Side-chain swaps in a nanobody against a Peptoniphilus DUF4364 domain-containing protein

Target sequence: METLNISELAQNKLILLFIIKGADNLFTEEELTSFILEREILNFFLFKQYISELLESNFIIFDSKNNYHITEDGKNALELFIENIPVEIKDKIIPSIMLFKRNKTSEKSVLSSYYKDEFERFFVNLTLKESENDILNLTLEVPNEDYAKSICENFKNNPDDFYLNIINYFD

Starting nanobody (VHH) sequence: QVQLQESGGGLVQPGGSLRLSCAASGDIFSLVAEGWYRQSPGKQRELVATILLDGNKVHVYSVKGRFTISRENAKNAWYLQMNSLKPEDTGVYYCHAMDEDLGSSWGQGTQVTVSS

The predicted pose of the binder on its target:
């Protein structure tokens, strides 16, 4: 499909529609603002301007829980002009949308335990589950019981940060 | 601004045909899409067909195979030819135009009724 002659303003509106639809309408106002600004997709003033224009055109609506929802009109506009969003931008944003959706919709189970084996060695078991699926399952030998307790408590308090640090270490 | 005027709606028997017309006036040179939507009772408005404008090139997208959209450049008009009409095609049909900033203009709507 050939790229059509739309404005840069229209391209940025399409990017916002792409993000809202891709996240299954799960963004609150505050969450979308943070998502856009942290990734430097738009500055605050442009973001507010384009959101206002999308609301005026009925491409999105704003529900009683402060969530943005793409309308059928918005979906149609996005489908018609999806090729005007550079593939590089879509590829960059999709992982962030998927992570947002995972964190928003999933019940997470954070399991940590430790045990002492027959040789007086201490081990920790750290498990992060998303619904029924293991996202992280880690077993580590640790120096002593105090270490084991500390690691289990730290994991329980900051499981997402722990997971992301492991992923980013191998990046 | 763009003003849109529909015509051609009405009552038709199943299997029949209708041709809807839309005439555009105003700031028509910035338009990038021209099309037809419909709204059936109790449903959200849905896209029926659209023509994407790329200079002198025209790209046609139709979601209903029995319906054909066409454009008449000299009159700044576009048409929806609806064949083999079924009762589920009953609804209000709106012509629609979109400018290069994704601004929308809508017609007033024309009723299409397919009676058994």
């Amino acid at each position: 499909m050939e790229t059509l002659n739309i404005s840069e303003l229209a391209q940025n509106k399409l990017i916002l529609l792409f993000i809202i639809k891709g996240a299954d309408n799960l963004f609150t106002e505050e969450e979308l603002t943070s998502f856009i600004l942290e990734r430097e997709i738009l500055n605050f003033f442009l973001f507010k301007q384009y959101i206002s224009e999308l609301l005026e055109s009925n491409f999105i609506i704003f529900d009683s829980k402060n969530n943005y929802h793409i309308t059928e009109d918005g979906k149609n506009a996005l489908e018609l002009f999806i090729e005007n969003i550079p593939v590089e931008i879509k590829d960059k944003i999709i992982p962030s949308i998927m992570l947002f959706k995972r964190n928003k919709t999933s019940e997470k189970s954070v399991l940590s335990s430790y045990y002492k084996d027959e040789f007086e060695r201490f081990f920790v078991n750290l498990t992060l589950k998303e619904s029924e699926n293991d996202i992280l399952n880690l077993t580590l030998e640790v120096p002593n019981e105090d270490y084991a307790k500390s690691i289990c408590e730290n994991f329980k308090n900051n499981p997402d940060d722990f997971y992301l640090n492991i992923i980013n270490y191998f990046d | 601004q763009v003003q849109l005027q529909e015509s051609g709606g009405g009552l038709v028997q199943p299997g029949g045909s209708l041709r809807l017309s839309c005439a555009a006036s105003g700031d028509i040179f910035s338009l990038v899409a021209e099309g037809w939507y419909r709204q059936s009772p109790g449903k959200q408005r849905e896209l029926v067909a659209t023509i994407l404008l790329d200079g002198n090139k025209v790209h046609v997208y139709s979601v209903k195979g029995r319906f054909t959209i066409s454009r008449e450049n000299a009159k700044n008009a576009w048409y929806l030819q609806m064949n083999s009409l079924k009762p589920e095609d009953t609804g209000v049909y709106y012509c629609h135009a979109m400018d290069e900033d994704l601004g929308s203009s809508w017609g007033q709507g024309t009723q299409v009724t397919v009676s058994s």

The site was mostly helical. Target Leu4, Ala10, Leu14, Leu80 and Phe81 offered a nonpolar surface to the binder's CDR loops, while target Ser7 and Lys13 formed hydrogen bonds with CDR3. Numbering runs sequentially along each chain, without an antibody scheme. All structures and binding effects were computed, and none was measured. Each variant was compared with the parent sequence, the best design up to that point.

The first variant was L52N+V58L+G103R+S104N. In CDR2, Leu52 had rested on target Leu4, Leu80 and Phe81, and Val58 had no steady partner. In CDR3, Gly103 also had none, and Ser104 grazed target Phe59. The predicted effect on binding was strongly positive, and this became the parent sequence. Asn52 kept Leu4 and Leu80, while binder Ala33 now met Phe81. Leu58 reached target Glu79, Arg103 formed a salt bridge with target Glu53 despite the nearby positive Lys13, and Asn104 lay against Phe59 and hydrogen-bonded to the target's Ser57 backbone. Longer side chains probably helped by widening the interface, though no single swap could be credited.

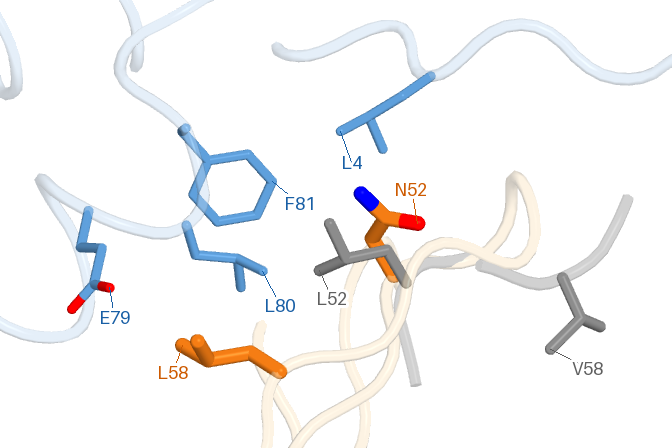
L52N and V58L beside target Leu4, Glu79, Leu80 and Phe81, with old side chains gray, new ones orange and target residues blue. These views use one predicted model apiece and draw its polar contacts as dashes; the description keeps to bonds found in a majority of the models.

V32W replaced a CDR1 valine that touched target Leu4 and Phe81. The modelled complex was likely much looser than with the parent sequence. Trp32 spread onto target Asn5, Ile6, Ser7 and Ala10, but binder Glu100 lost its backbone-to-backbone hydrogen bond with Ser7, and Asp101 lost its bond there too. The bulky ring apparently gained surface at the expense of CDR3's polar anchoring.

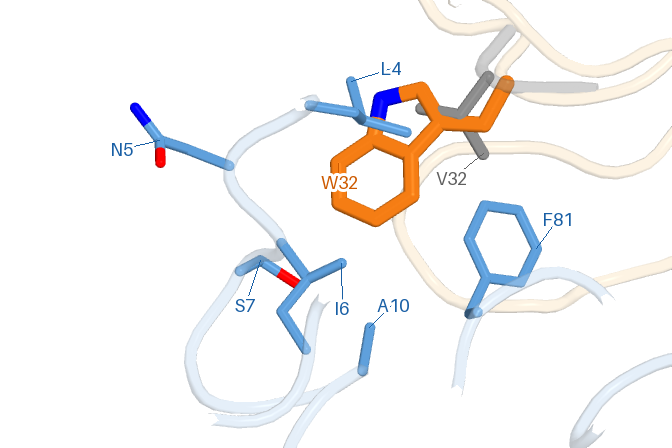
V32W with target Leu4, Asn5, Ile6, Ser7, Ala10 and Phe81.

Next came N52Y+D54H+L58H+L102W. Binder Asn52 had contacted target Leu4 and Leu80, Asp54 had met Leu4, Leu58 had met Glu79, and CDR3's Leu102 had nestled among Ala10, Leu14 and Phe81. The combination was predicted to impair binding severely. No reliable docked arrangement emerged, so there were no new contacts to read. Crowding by the added rings was plausible but could not be traced to one position.

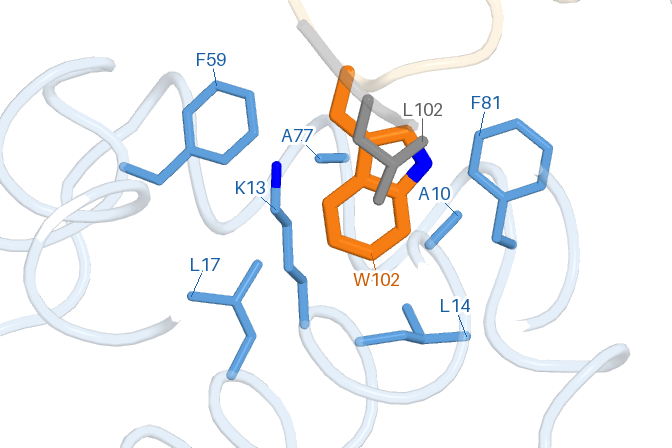
L102W amid target Ala10, Lys13, Leu14, Leu17, Phe59, Ala77 and Phe81.

V32F+L58V changed the binder valine against target Leu4 and Phe81 and the leucine against target Glu79. The computed effect on binding was strongly negative, and the nanobody could not be placed with confidence. The starting design had docked with Val58, so suspicion fell more on Phe32, another large ring where tryptophan had fared poorly.

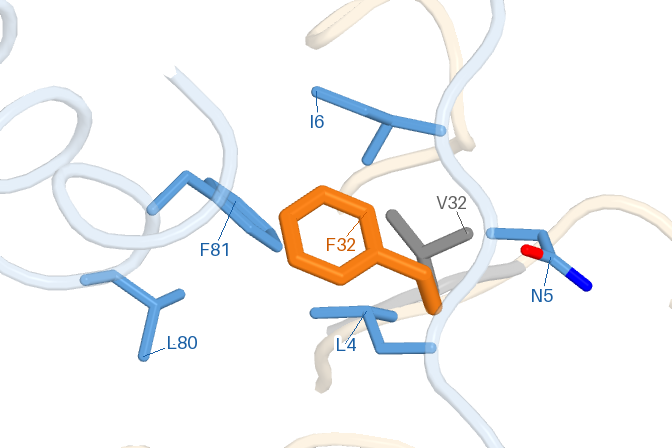
V32F, laid onto the parent's pose, near target Leu4, Asn5, Ile6, Leu80 and Phe81.

R103F removed the binder arginine that paired with target Glu53 and sat near Lys13. The predicted complex was likely no different in strength, and the parent sequence stayed. Phe103 leaned against Glu53, while binder Asn52 slipped off target Leu4. Losing the salt bridge may have been offset by the ring's contact and by relief from repulsion with Lys13.

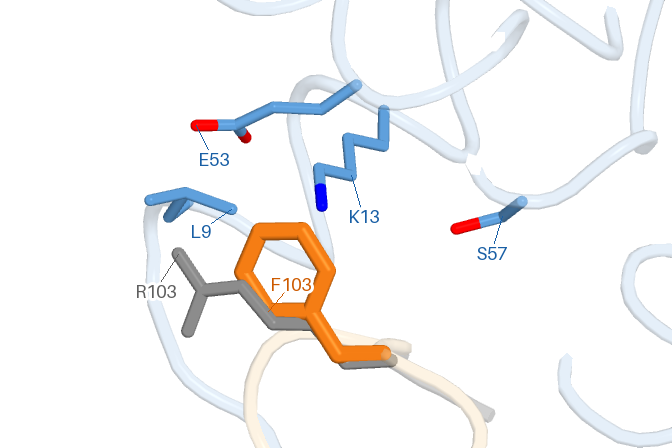
R103F beside target Leu9, Lys13, Glu53 and Ser57.

In L58F+D101E, the outgoing leucine had touched target Glu79. The aspartate, in CDR3, had hydrogen-bonded to target Ser7, lain against Leu9 and made a backbone-mediated bond with Lys13. The pair was expected to weaken binding greatly, and it gave no trustworthy pose. Glutamate's extra carbon could have misaligned the Ser7 bond, but the ring at 58 might equally have been responsible.

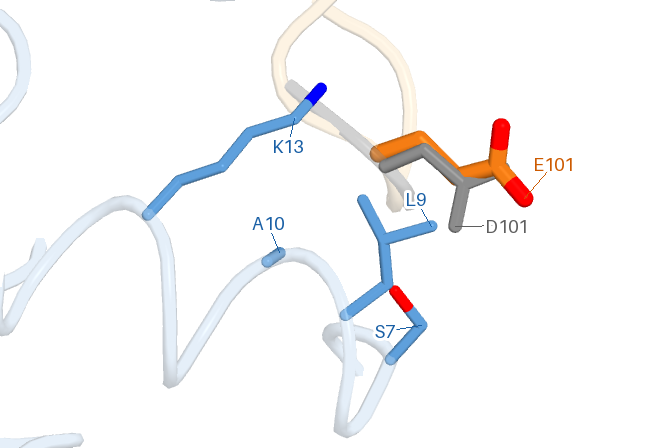
D101E with target Ser7, Leu9, Ala10 and Lys13.

L102P exchanged the binder leucine seated among target Ala10, Leu14 and Phe81. Its predicted effect on binding was sharply negative, with no dependable placement of the nanobody. Proline is shorter and restricts the backbone, so it probably could neither fill the hollow nor preserve the loop's shape.

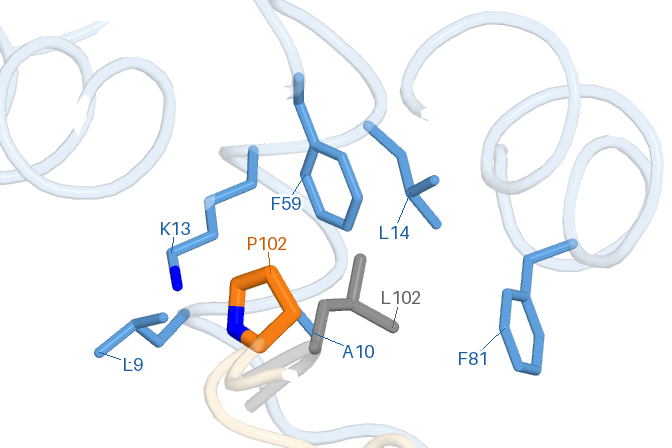
L102P, overlaid on the parent's pose, among target Leu9, Ala10, Lys13, Leu14, Phe59 and Phe81.

M98L+R103L altered two CDR3 residues, the methionine against target Phe81 and the arginine bridging to Glu53. The modelled complex was likely looser than with the parent sequence. Leu98 only brushed target Phe59 and Phe81, and Leu103 only brushed Lys13 and Ser57. Binder Ala33 also left Phe81, and Asp101 left Leu9. Since phenylalanine had been tolerated at 103, the lost charge seemed a weaker explanation than leucine's limited reach at either position.

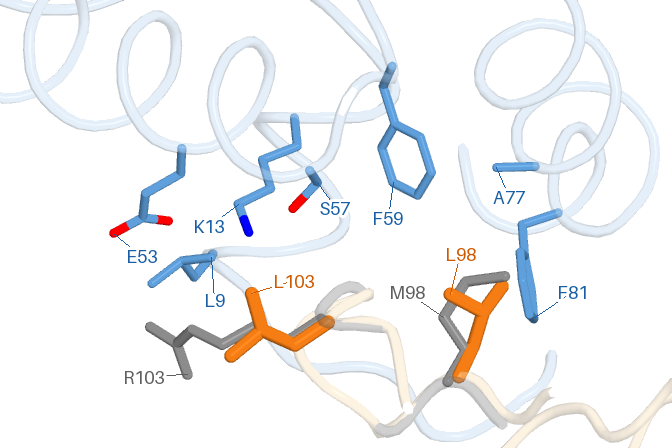
M98L and R103L with target Leu9, Lys13, Glu53, Ser57, Phe59, Ala77 and Phe81.

L102Y put a tyrosine where the binder's leucine had met target Ala10, Leu14 and Phe81. It probably impaired binding badly, according to the prediction, and no convincing complex formed. A rigid ring with a polar tip seemed ill suited to a nonpolar hollow that accommodated leucine.

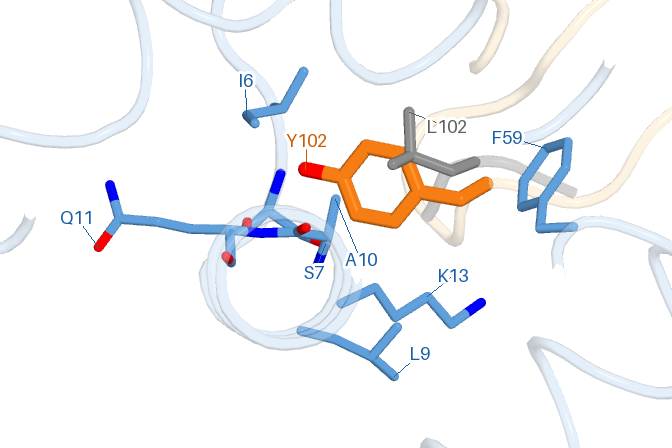
L102Y, placed on the parent's pose, near target Ile6, Ser7, Leu9, Ala10, Gln11, Lys13 and Phe59.

V32I+N52H+D54N+L58I followed. Binder Val32, Asn52 and Asp54 had all touched target Leu4, with Val32 also on Phe81 and Asn52 on Leu80, while Leu58 had met Glu79. The computed effect on binding was strongly negative. Ile32 kept only Phe81, Asn54 had no steady partner, and Ile58 shifted to Leu80. His52 added Phe81 as binder Ala33 lost it. A weaker hold on Leu4 may have contributed, but these modest shifts did not explain so large a drop.

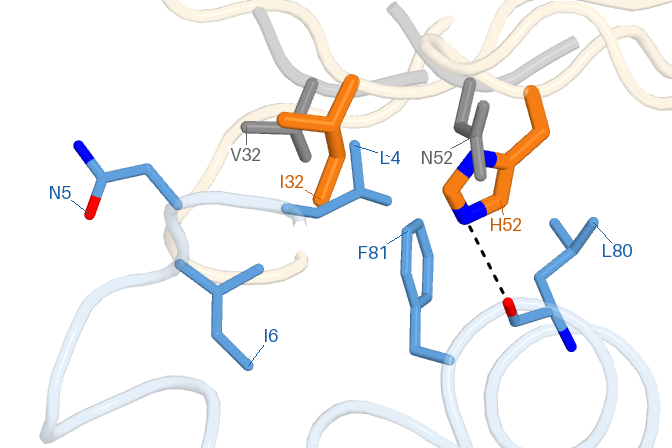
V32I and N52H beside target Leu4, Asn5, Ile6, Leu80 and Phe81.

D54H+N56K changed two CDR2 residues, an aspartate resting on target Leu4 and an asparagine with no steady contact. The predicted complex was likely tighter, and this became the parent sequence. Lys56 hydrogen-bonded to the target's Glu79 backbone, and His54 skimmed target Leu4, Asn5 and Asn84, although binder Asn52 left Leu4 and Met98 left Phe81. The new bond may have helped, as may removing an acid that had sat near target Glu2 in the starting design. The two swaps were not separated.

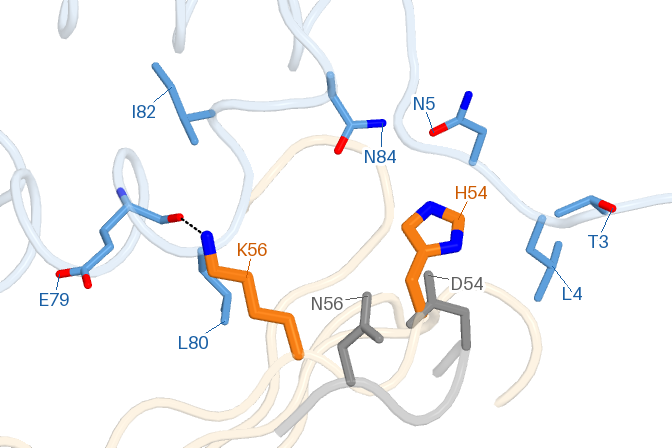
D54H and N56K with target Thr3, Leu4, Asn5, Glu79, Leu80, Ile82 and Asn84.

E100V replaced a CDR3 glutamate whose backbone hydrogen-bonded to target Ser7. It probably made no difference to modelled binding and was not carried forward. Val100 made the same bonds, which suggested that the main chain did the work here.

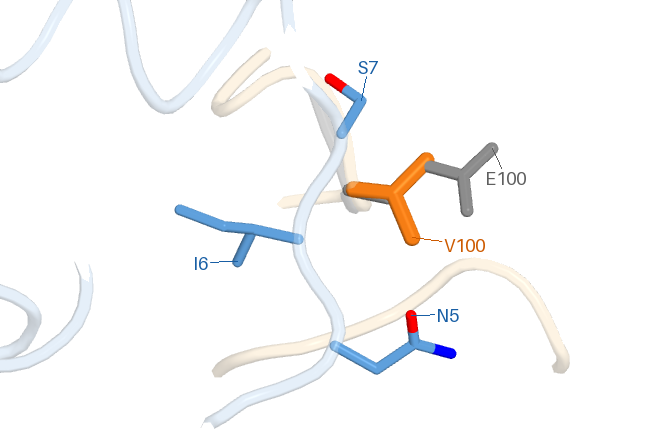
E100V next to target Asn5, Ile6 and Ser7.

L53Y changed a CDR2 leucine lying against target Leu4 and Asn5. The predicted effect on binding was positive, and the swap joined the parent sequence. Tyr53 kept both contacts, extended to target Ile6 and Phe81, and hydrogen-bonded to Asn5 and Asn84. Binder Val32 regained Leu4 and Met98 regained Phe81, though Asn104 lost its bond to Ser57. Tyrosine seemed to suit this mixed surface, offering a ring to the nonpolar residues and polar bonding to the asparagines.

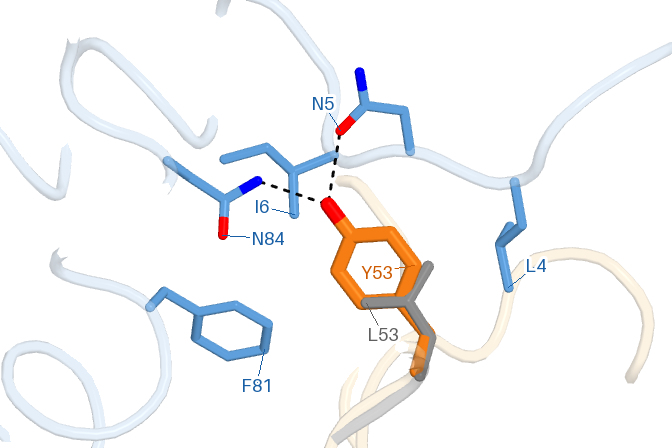
L53Y with target Leu4, Asn5, Ile6, Phe81 and Asn84.

V32I+L102F enlarged the binder valine touching target Leu4, Ile6 and Phe81 and the leucine touching Ala10, Leu14 and Phe81. The computed complex was likely far looser than with the parent sequence. Ile32 lost Leu4. Phe102 added target Lys13 and Phe59, but neighbouring binder Arg103 lost its salt bridge with Glu53. That bridge had proved replaceable, so its loss more plausibly signalled a loop displaced by bulk, with neither swap isolated as the cause.

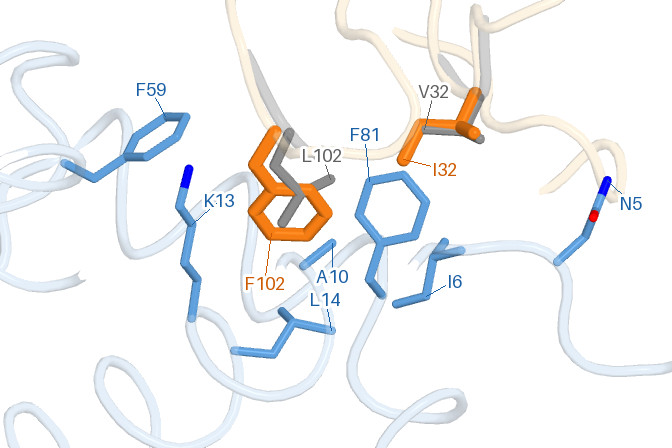
V32I and L102F among target Asn5, Ile6, Ala10, Lys13, Leu14, Phe59 and Phe81.

L58N+L102Y replaced two binder leucines, the first by now lying along target Asn76, Glu79 and Leu80, the second among Ala10, Leu14 and Phe81. The pair was predicted to impair binding heavily, and the docking was too uncertain to interpret. Tyr102 alone had done the same earlier, so little could be learned about Asn58.

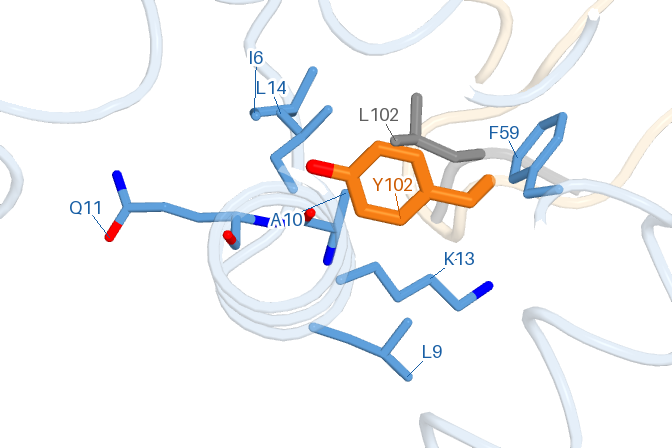
L102Y, superposed on the parent's pose, with target Ile6, Leu9, Ala10, Gln11, Lys13, Leu14 and Phe59.

The best design carried L52N+L53Y+D54H+N56K+V58L+G103R+S104N. It had a confidently modelled interface and was predicted to bind far better than the starting nanobody.

Final sequence: QVQLQESGGGLVQPGGSLRLSCAASGDIFSLVAEGWYRQSPGKQRELVATINYHGKKLHVYSVKGRFTISRENAKNAWYLQMNSLKPEDTGVYYCHAMDEDLRNSWGQGTQVTVSS

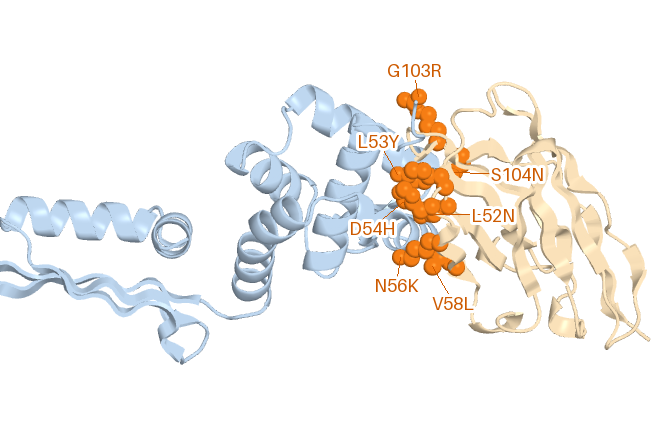
The whole final complex, with the target pale blue, the binder pale orange and side chains that differ from the start as orange spheres.

The predictions favored a binder that surrounded target Phe81 with modest nonpolar side chains, namely Val32, Ala33, Met98 and Leu102. They favored keeping valine at 32 and leucine at 102, since every variant that changed either fared far worse. In CDR3, they favored preserving the bonds to target Ser7 from the backbone at 100 and from Asp101. Position 100 accepted glutamate or valine, and 103 accepted arginine or phenylalanine against target Glu53.

The clearest single predicted gain was tyrosine at binder 53, spanning target Leu4 to Asn84. The rest of CDR2 was favored with Asn52 and Lys56 bonding to the target backbone at Leu80 and Glu79, Leu58 lying alongside, and histidine at 54, though each was tested only in combination. The predictions argued against extra bulk at 32, aromatic rings or proline at 102, and any added contact that cost CDR3 its hold on Ser7.